The target was the cell division protein ZapA from Rhodobacterales.

Target sequence: MPEVKIEIGGRSFAVACQEGEEQFLYSAASLLDREAQTLLEQVGRMPEERMLLMAGLMLADKLVGSEERARAERAEASKLVQQIETLKAAPAERVEIPVVPDALRESLAEMAAQAEALADRIEESEES

Starting minibinder sequence: SESMRRMLAGFSNAVALALALLLLQQVADEEEEAGGPTPESRRQRALLERLAEKYYRKVQAEAQ

Here is the predicted structure of the unmutated complex.
């Protein structure tokens, strides 16, 4: 099993690696090294083991933040879709529907345009 | 699936909290050995305390 050398936070490590996976290892080490360098610049020198664990924690924190933003974007999109479905499924519109503000009307028009654009993109992607 | 993502998020938050607390203990042990805080250990502790509080709140929210 080949060994490769990686650098993280100014420290060198020899790591056993399966043949053909060296580039994955180098890519992962690069991510960790970027976090380690940022960490050392912000909080100063520390024991090697703590540096590795803190850099790993910082990388995990970035991943969690990225997942939270993606979840929030999906939730907002789902909320807008549900608003459209509610309006479409409403019973007799002529009764007791309050005056629709212009901002809501424009928002609905924008959602319809976005849905059409998404449908066009999906259809174009499938034709490729 | 949504259920799988929620389980993974809950596990990750608990692990992140545990790691931050472990590292805080290491910093505290180092400070005691050194006779008190150093500029480096103060910055490390501040970062770890922010992360521990962040993930503590997330773990609490998941318990609801």
């Amino acid at each position: 099993m080949p060994e490769v050398k990686i650098e993280i936070g100014g420290r060198s490590f020899a790591v056993a690696c399966q043949e053909g996976e060296e580039q994955f290892l180098y890519s992962a080490a690069s991510l960790l090294d970027r976090e380690a360098q940022t960490l050392l610049e912000q909080v100063g020198r520390m024991p090697e083991e703590r540096m590795l664990l803190m850099a790993g924690l910082m990388l995990a924190d970035k991943l969690v933040g990225s997942e939270e933003r993606a979840r929030a974007e999906r939730a907002e999109a789902s909320k807008l879709v549900q608003q459209i479905e509610t309006l479409k499924a409403a019973p007799a519109e002529r009764v007791e529907i309050p005056v629709v503000p212009d901002a809501l009307r424009e928002s609905l028009a924008e959602m319809a345009a976005q849905a059409e654009a998404l449908a066009d993109r999906i259809e174009e992607s499938e034709e490729s | 699936s949504e259920s799988m993502r929620r389980m993974l998020a809950g596990f990750s938050n608990a692990v992140a909290l545990a790691l931050a607390l472990l590292l805080l203990q290491q910093v505290a042990d180092e400070e005691e050995e050194a006779g008190g805080p150093t500029p480096e250990s103060r910055r490390q502790r501040a970062l770890l305390e922010r992360l521990a509080e962040k993930y503590y709140r997330k773990v609490q929210a998941e318990a609801q």

All structures and binding effects described here came from computation, and none was measured.

The first variant, E2Q+A20F+E40I+R43M, was expected to reduce affinity sharply. In the binder's first helix, E2 had made no lasting contact and A20 had only grazed target L57. In the second, E40 had rested against target G44, while R43 lay on target V43 and hydrogen-bonded to the backbone of Q42. The variant could not be placed reliably, and no single mutation could be blamed.

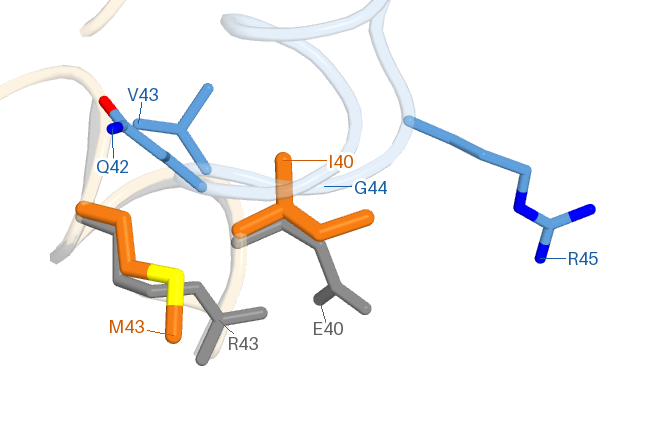
R43M and E40I overlaid on the earlier pose near target Q42, V43, G44 and R45, with old side chains gray, new ones orange and target residues blue. Each close-up shows one of several predicted models, with close polar atoms joined by dashes; a bond that most other predictions lack is treated as absent in the text.

With K54N, predicted affinity was essentially unchanged. In the second helix, the lysine's salt bridge to target D61 gave way to a hydrogen bond and packing from the asparagine, with small rearrangements elsewhere. A neutral polar partner apparently served this aspartate about as well. The starting design remained the running best.

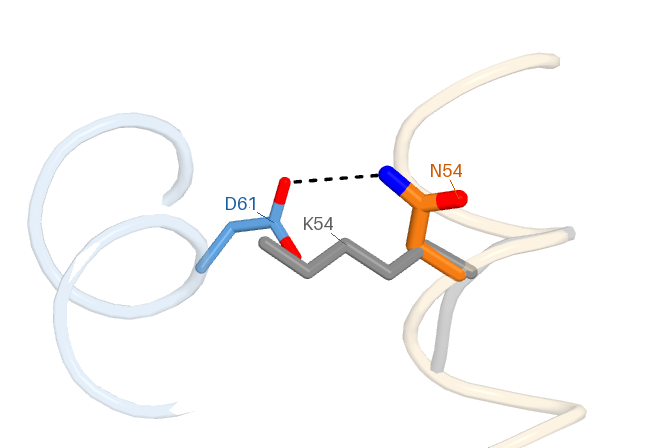
K54N beside target D61, with the old binder overlaid on the new pose.

A16R caused a large decrease in predicted affinity. The alanine, in the first helix, had just brushed target L57, and with arginine no dependable binding mode emerged. A long, charged side chain was probably hard to accommodate against that hydrophobic surface.

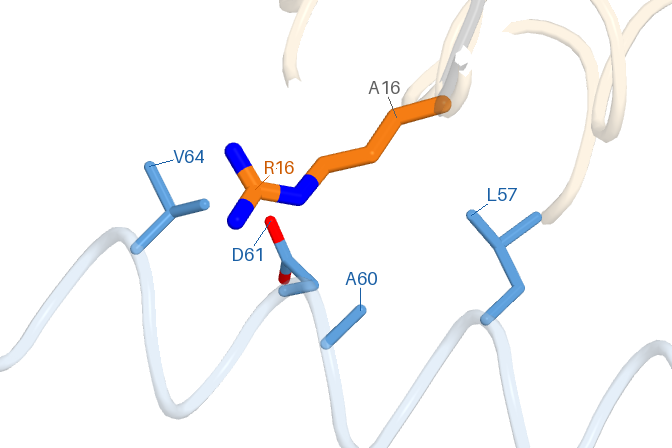
A16R overlaid on the earlier pose, with target L57, A60, D61 and V64.

L47I was expected to enhance affinity and became the running best. The leucine, in the second helix, had packed against target V43 and M58, whereas isoleucine met target M54. Binder Q44 also reached M54, giving up its hydrogen bond to the target R45 backbone, and binder R43 gained one to the V43 backbone. Since the two side chains are isomers, the benefit presumably came from shape.

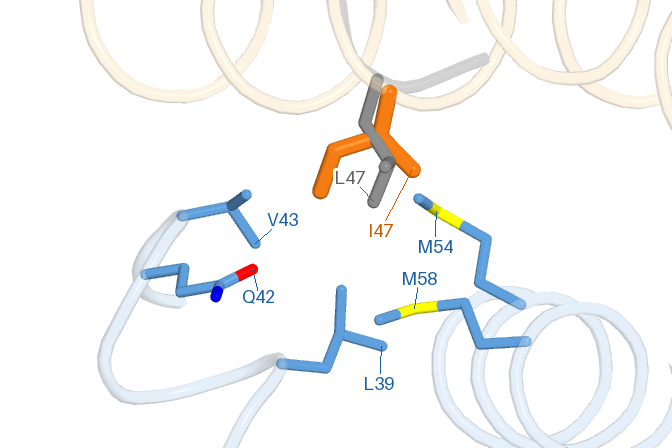
L47I among target L39, Q42, V43, M54 and M58.

Predicted affinity fell steeply with L19F+E30I+L48F+K54R. Binder L19 had covered target L53 and L57, and L48 had touched M54, while E30 and K54 formed salt bridges with target R50 and D61, respectively. No credible complex remained. Crowding by the rings or the loss of the acid facing R50 could each have contributed.

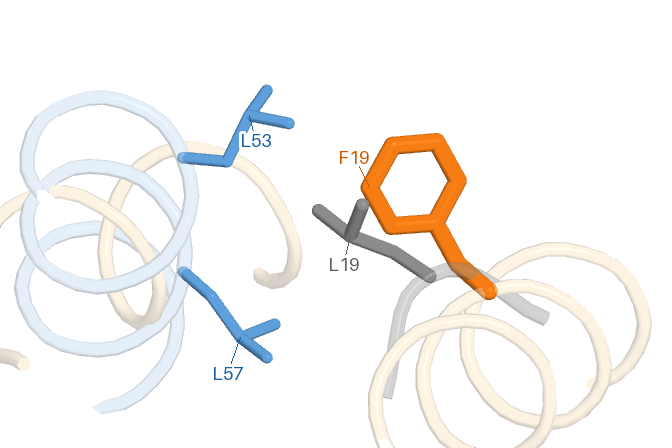
L19F overlaid on the earlier pose beside target L53 and L57.

For L23W+V27E+I47V+L48V, the decrease in predicted affinity was also large. Binder L23, I47 and L48 had all contacted target M54, with L23 also reaching L53, and V27 had leaned on target R50. Reshaping so much of the hydrophobic face while adding a charge left the binding mode uncertain, with the individual effects unresolved.

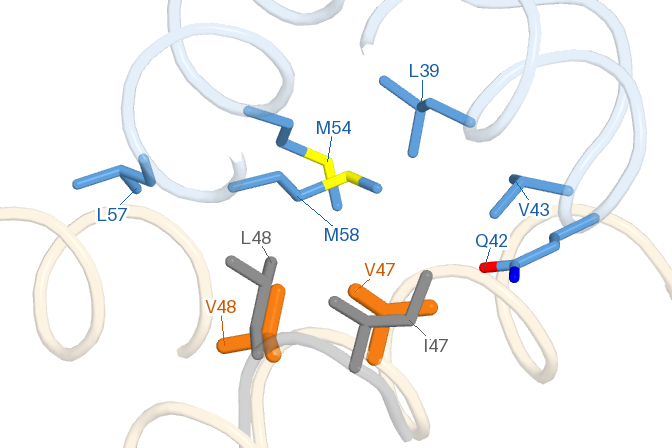
I47V and L48V with target L39, Q42, V43, M54, L57 and M58.

R43K left predicted affinity about where it was and was not adopted. Lysine kept the packing against target V43 but lacked arginine's hydrogen bonds to the Q42 and V43 backbone. Those bonds therefore seemed dispensable, at least when a long, basic side chain remained.

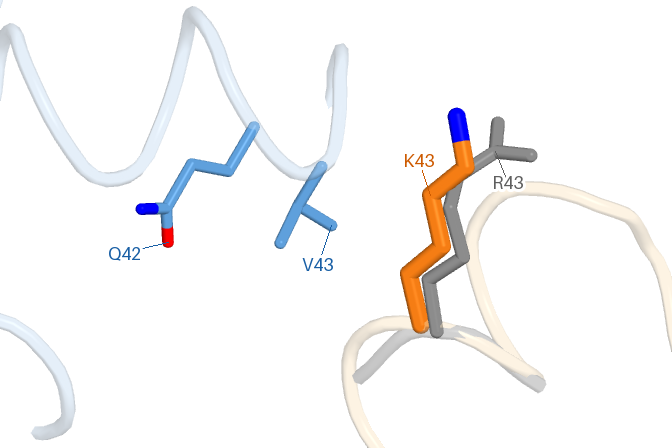
R43K near target Q42 and V43, with the old binder overlaid on the new pose.

A20V was expected to reduce affinity substantially. Valine packed against target L57, which alanine had scarcely reached, but the binder shifted. Its Y55 and K58 picked up new polar contacts around target D61, while L19, L23 and E40 lost touch with target L53, M54 and G44, respectively. The added bulk seemed to lever the binder out of its fit.

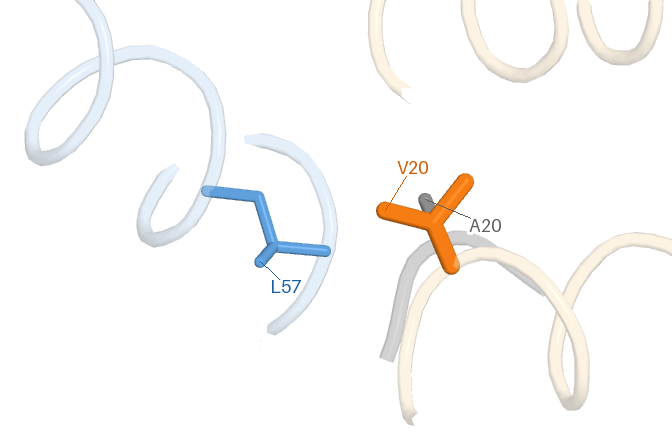
A20V against target L57, with the old binder overlaid on the new pose.

L23Q+V27L+E40D+R43Y greatly decreased predicted affinity. It put a polar amide where binder L23 had covered target L53 and M54, enlarged the residue against target R50, and altered the side chains facing target Q42, V43 and G44. No reliable pose was found. Burying the amide may have been costly, but that mutation was not tested alone.

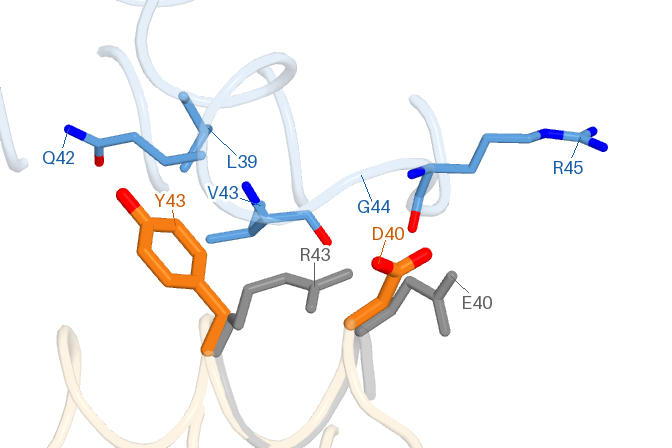
R43Y and E40D overlaid on the earlier pose near target L39, Q42, V43, G44 and R45.

With L19V+E40M+L51R+Y55W, predicted affinity again dropped a long way. Binder L19 and L51 had shared target L57, E40 had met G44, and Y55 had hydrogen-bonded to D61. The variant had no well-defined position on the target. Arginine beside L57 and the missing tyrosine hydroxyl were both plausible liabilities.

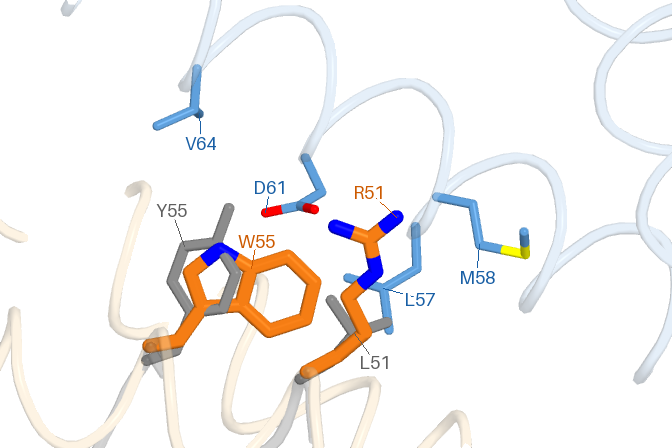
L51R and Y55W overlaid on the earlier pose, with target L57, M58, D61 and V64.

Q44M was expected to reduce affinity severely. This glutamine in the second helix had nestled among target V43, M46 and M54 while hydrogen-bonding to R50. Methionine is similar in size but lacks the amide, and it gave no trustworthy complex. The site appeared to need a polar tip as well as packing.

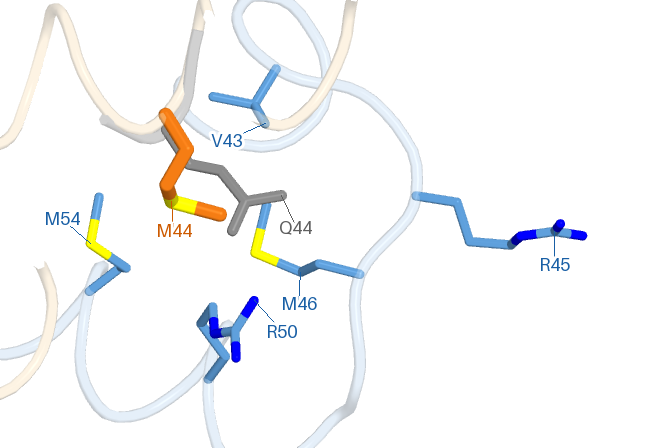
Q44M among target V43, R45, M46, R50 and M54.

Predicted affinity decreased with L51N. The leucine, in the second helix, had lain against target L57 and D61. Asparagine held no consistent contact, and the binder adopted a different pose, suggesting that the leucine's nonpolar bulk had helped seat the helix.

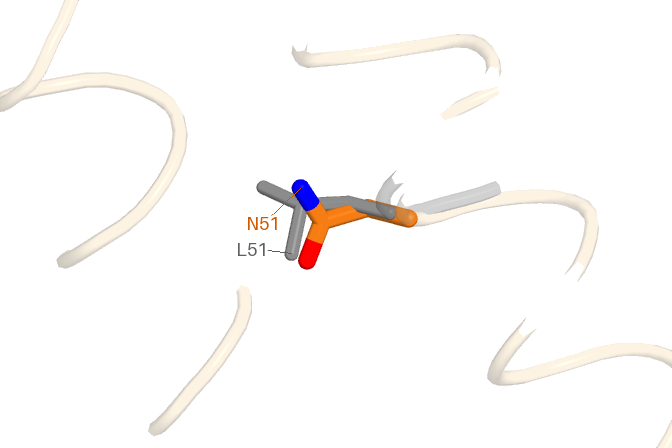
L51N, with the old binder overlaid on the new pose and no target residue close enough to draw.

L23M+Q25E+Q26N+Q44Y brought a steep decline in predicted affinity. Binder Q26 and Q44 had both hydrogen-bonded to target R50, L23 had packed against L53 and M54, and Q25 had no stable partner. The variant could not be docked with any certainty. That agreed with the sensitivity of position 44, although the other mutations may have contributed.

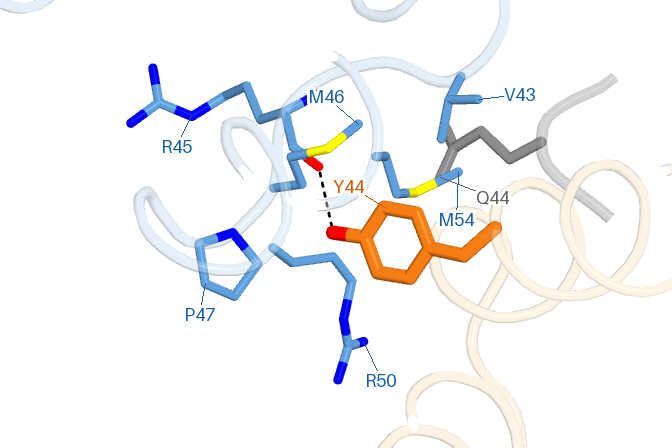
Q44Y with target V43, R45, M46, P47, R50 and M54.

I47V, now on its own, was expected to reduce affinity. Valine still touched target M54, and binder Q44 recovered its hydrogen bond to the target R45 backbone. The contacts did not explain the decrease, though valine, one carbon smaller, may have filled the space less completely.

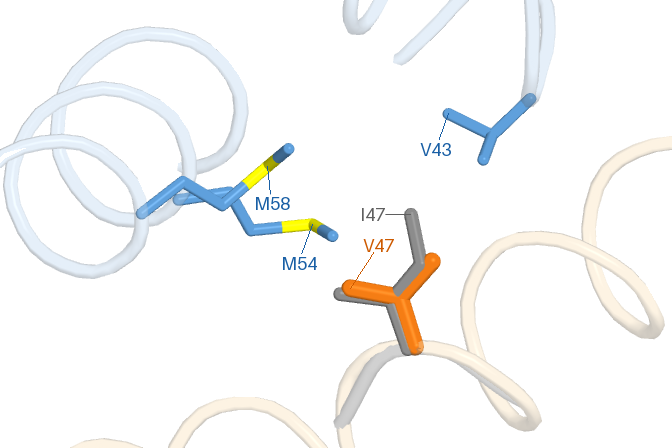
I47V near target V43, M54 and M58, with the old binder overlaid on the new pose.

A large loss of predicted affinity followed L19A+E30Q+L51M+K58E. Binder L19 and L51 had both packed against target L57, while E30 and K58 paired with target R50 and E68, respectively. The mutations trimmed the hydrophobic face, neutralized one charge and reversed another. No convincing pose survived, and the causes could not be separated.

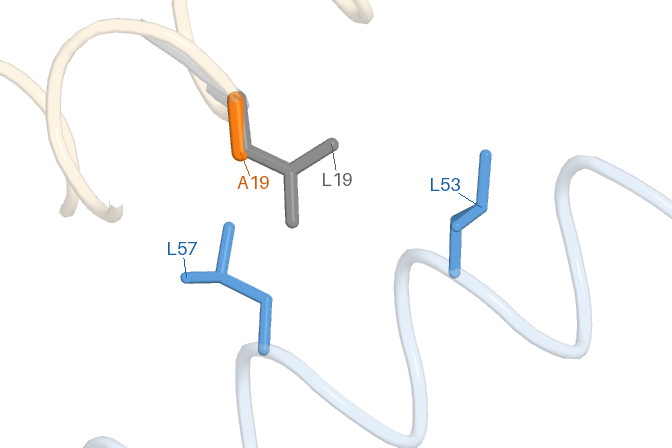
L19A overlaid on the earlier pose beside target L53 and L57.

Predicted affinity increased with A9E+A16I+Q26A+Q60E, which became the running best. In the first helix, position 9 went from no contact to a salt bridge with target R71, and I16 packed against target L57 and A60 where alanine had hardly reached. A26 gave up the hydrogen bond to target R50, and position 60 stayed clear of the target. Binder Y55 also gained packing against target V64. The new ion pair and hydrophobic contacts were plausible sources of the gain, but neither was isolated.

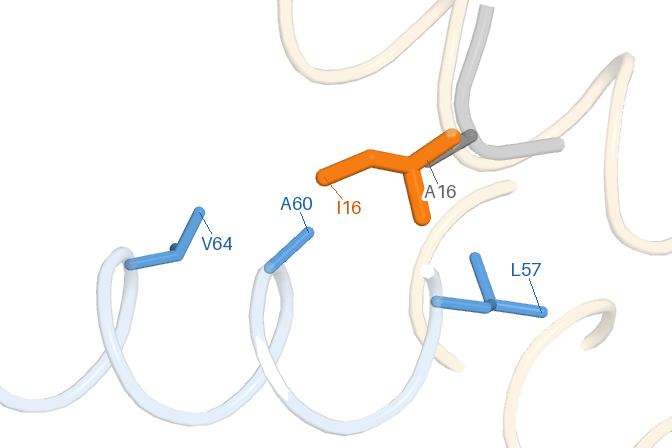
A16I with target L57, A60 and V64.

I47K was expected to reduce affinity. Lysine traded isoleucine's contact with target M54 for packing against L39, Q42, V43 and M58, plus a hydrogen bond to Q42. These broader contacts probably failed to repay the cost of placing a charge in mostly nonpolar surroundings.

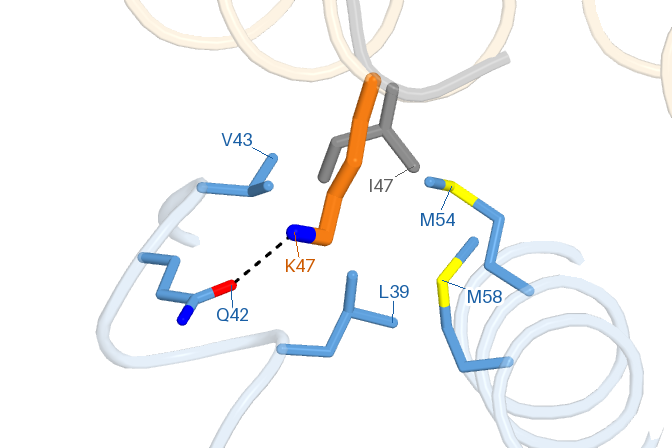
I47K among target L39, Q42, V43, M54 and M58.

E9D+L23F+E30Y+K54I lowered predicted affinity drastically. It changed the binder residues that formed salt bridges with target R71, R50 and D61, and put a ring where L23 had met target L53 and M54. The complex was no longer modelled reliably. Losing polar partners for the target's charges may have mattered, as may the extra bulk.

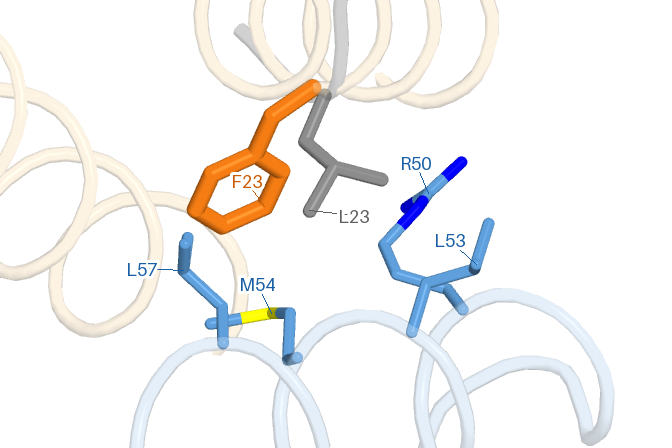
L23F overlaid on the earlier pose near target R50, L53, M54 and L57.

S12R was expected to enhance affinity and was kept. The serine, in the first helix, had made no persistent contact. Arginine laid its stem against target V64 and formed a salt bridge with E67, although binder I16 lost contact with target A60. Its length and charge seemed well matched to a nonpolar surface bordered by an acid.

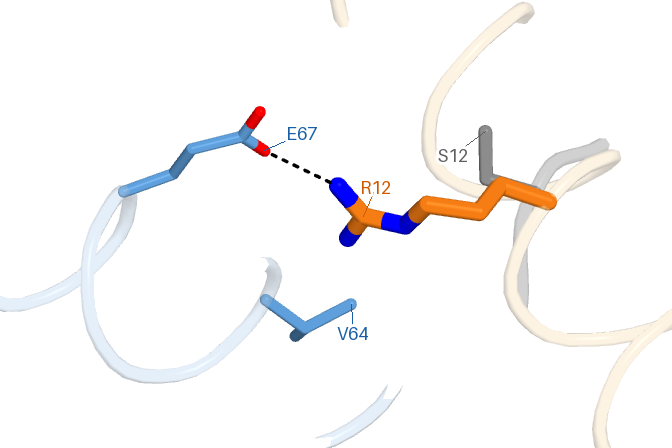
S12R with target V64 and E67.

That variant was the overall best, combining A9E+S12R+A16I+Q26A+L47I+Q60E. Its interface was modelled with confidence, and its predicted affinity was far above that of the starting design.

Final minibinder sequence: SESMRRMLEGFRNAVILALALLLLQAVADEEEEAGGPTPESRRQRAILERLAEKYYRKVEAEAQ

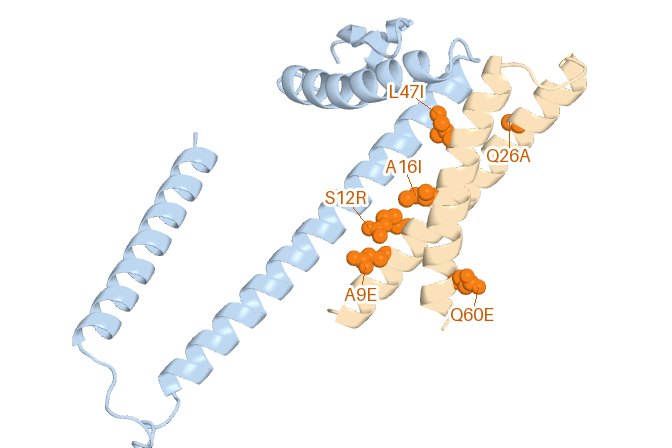
The final complex, with the target pale blue, the binder pale orange and side chains that differ from the start shown as orange spheres.

Taken together, the predictions favored a close-fitting aliphatic face over target V43, L53, M54 and L57. Binder L19, L23, I47 and L48 supplied much of it, with L51 alongside against target D61. Isoleucine outperformed leucine, valine and lysine at position 47, and position 20 did best left as alanine. Position 44 favored glutamine, which could pack and also hydrogen-bond to target R50. Isoleucine at 16 was part of an improved combination, but its own contribution remained uncertain.

Around that core, the predictions favored complementary polar side chains. Binder E9 and E30 paired with target R71 and R50, R12 and K58 with target E67 and E68, and K54 and Y55 with target D61. Of these, only R12 was shown alone to increase predicted affinity. There was some latitude, since asparagine served at 54 and lysine at 43.

The changes to avoid, by these predictions, were arginine at 16, lysine at 47, asparagine at 51, extra bulk at 20 and loss of the amide at 44. Variants that replaced several established contacts at once consistently fared badly, whereas the gains came with refining the shape of the core and reaching unpaired target charges at its edge.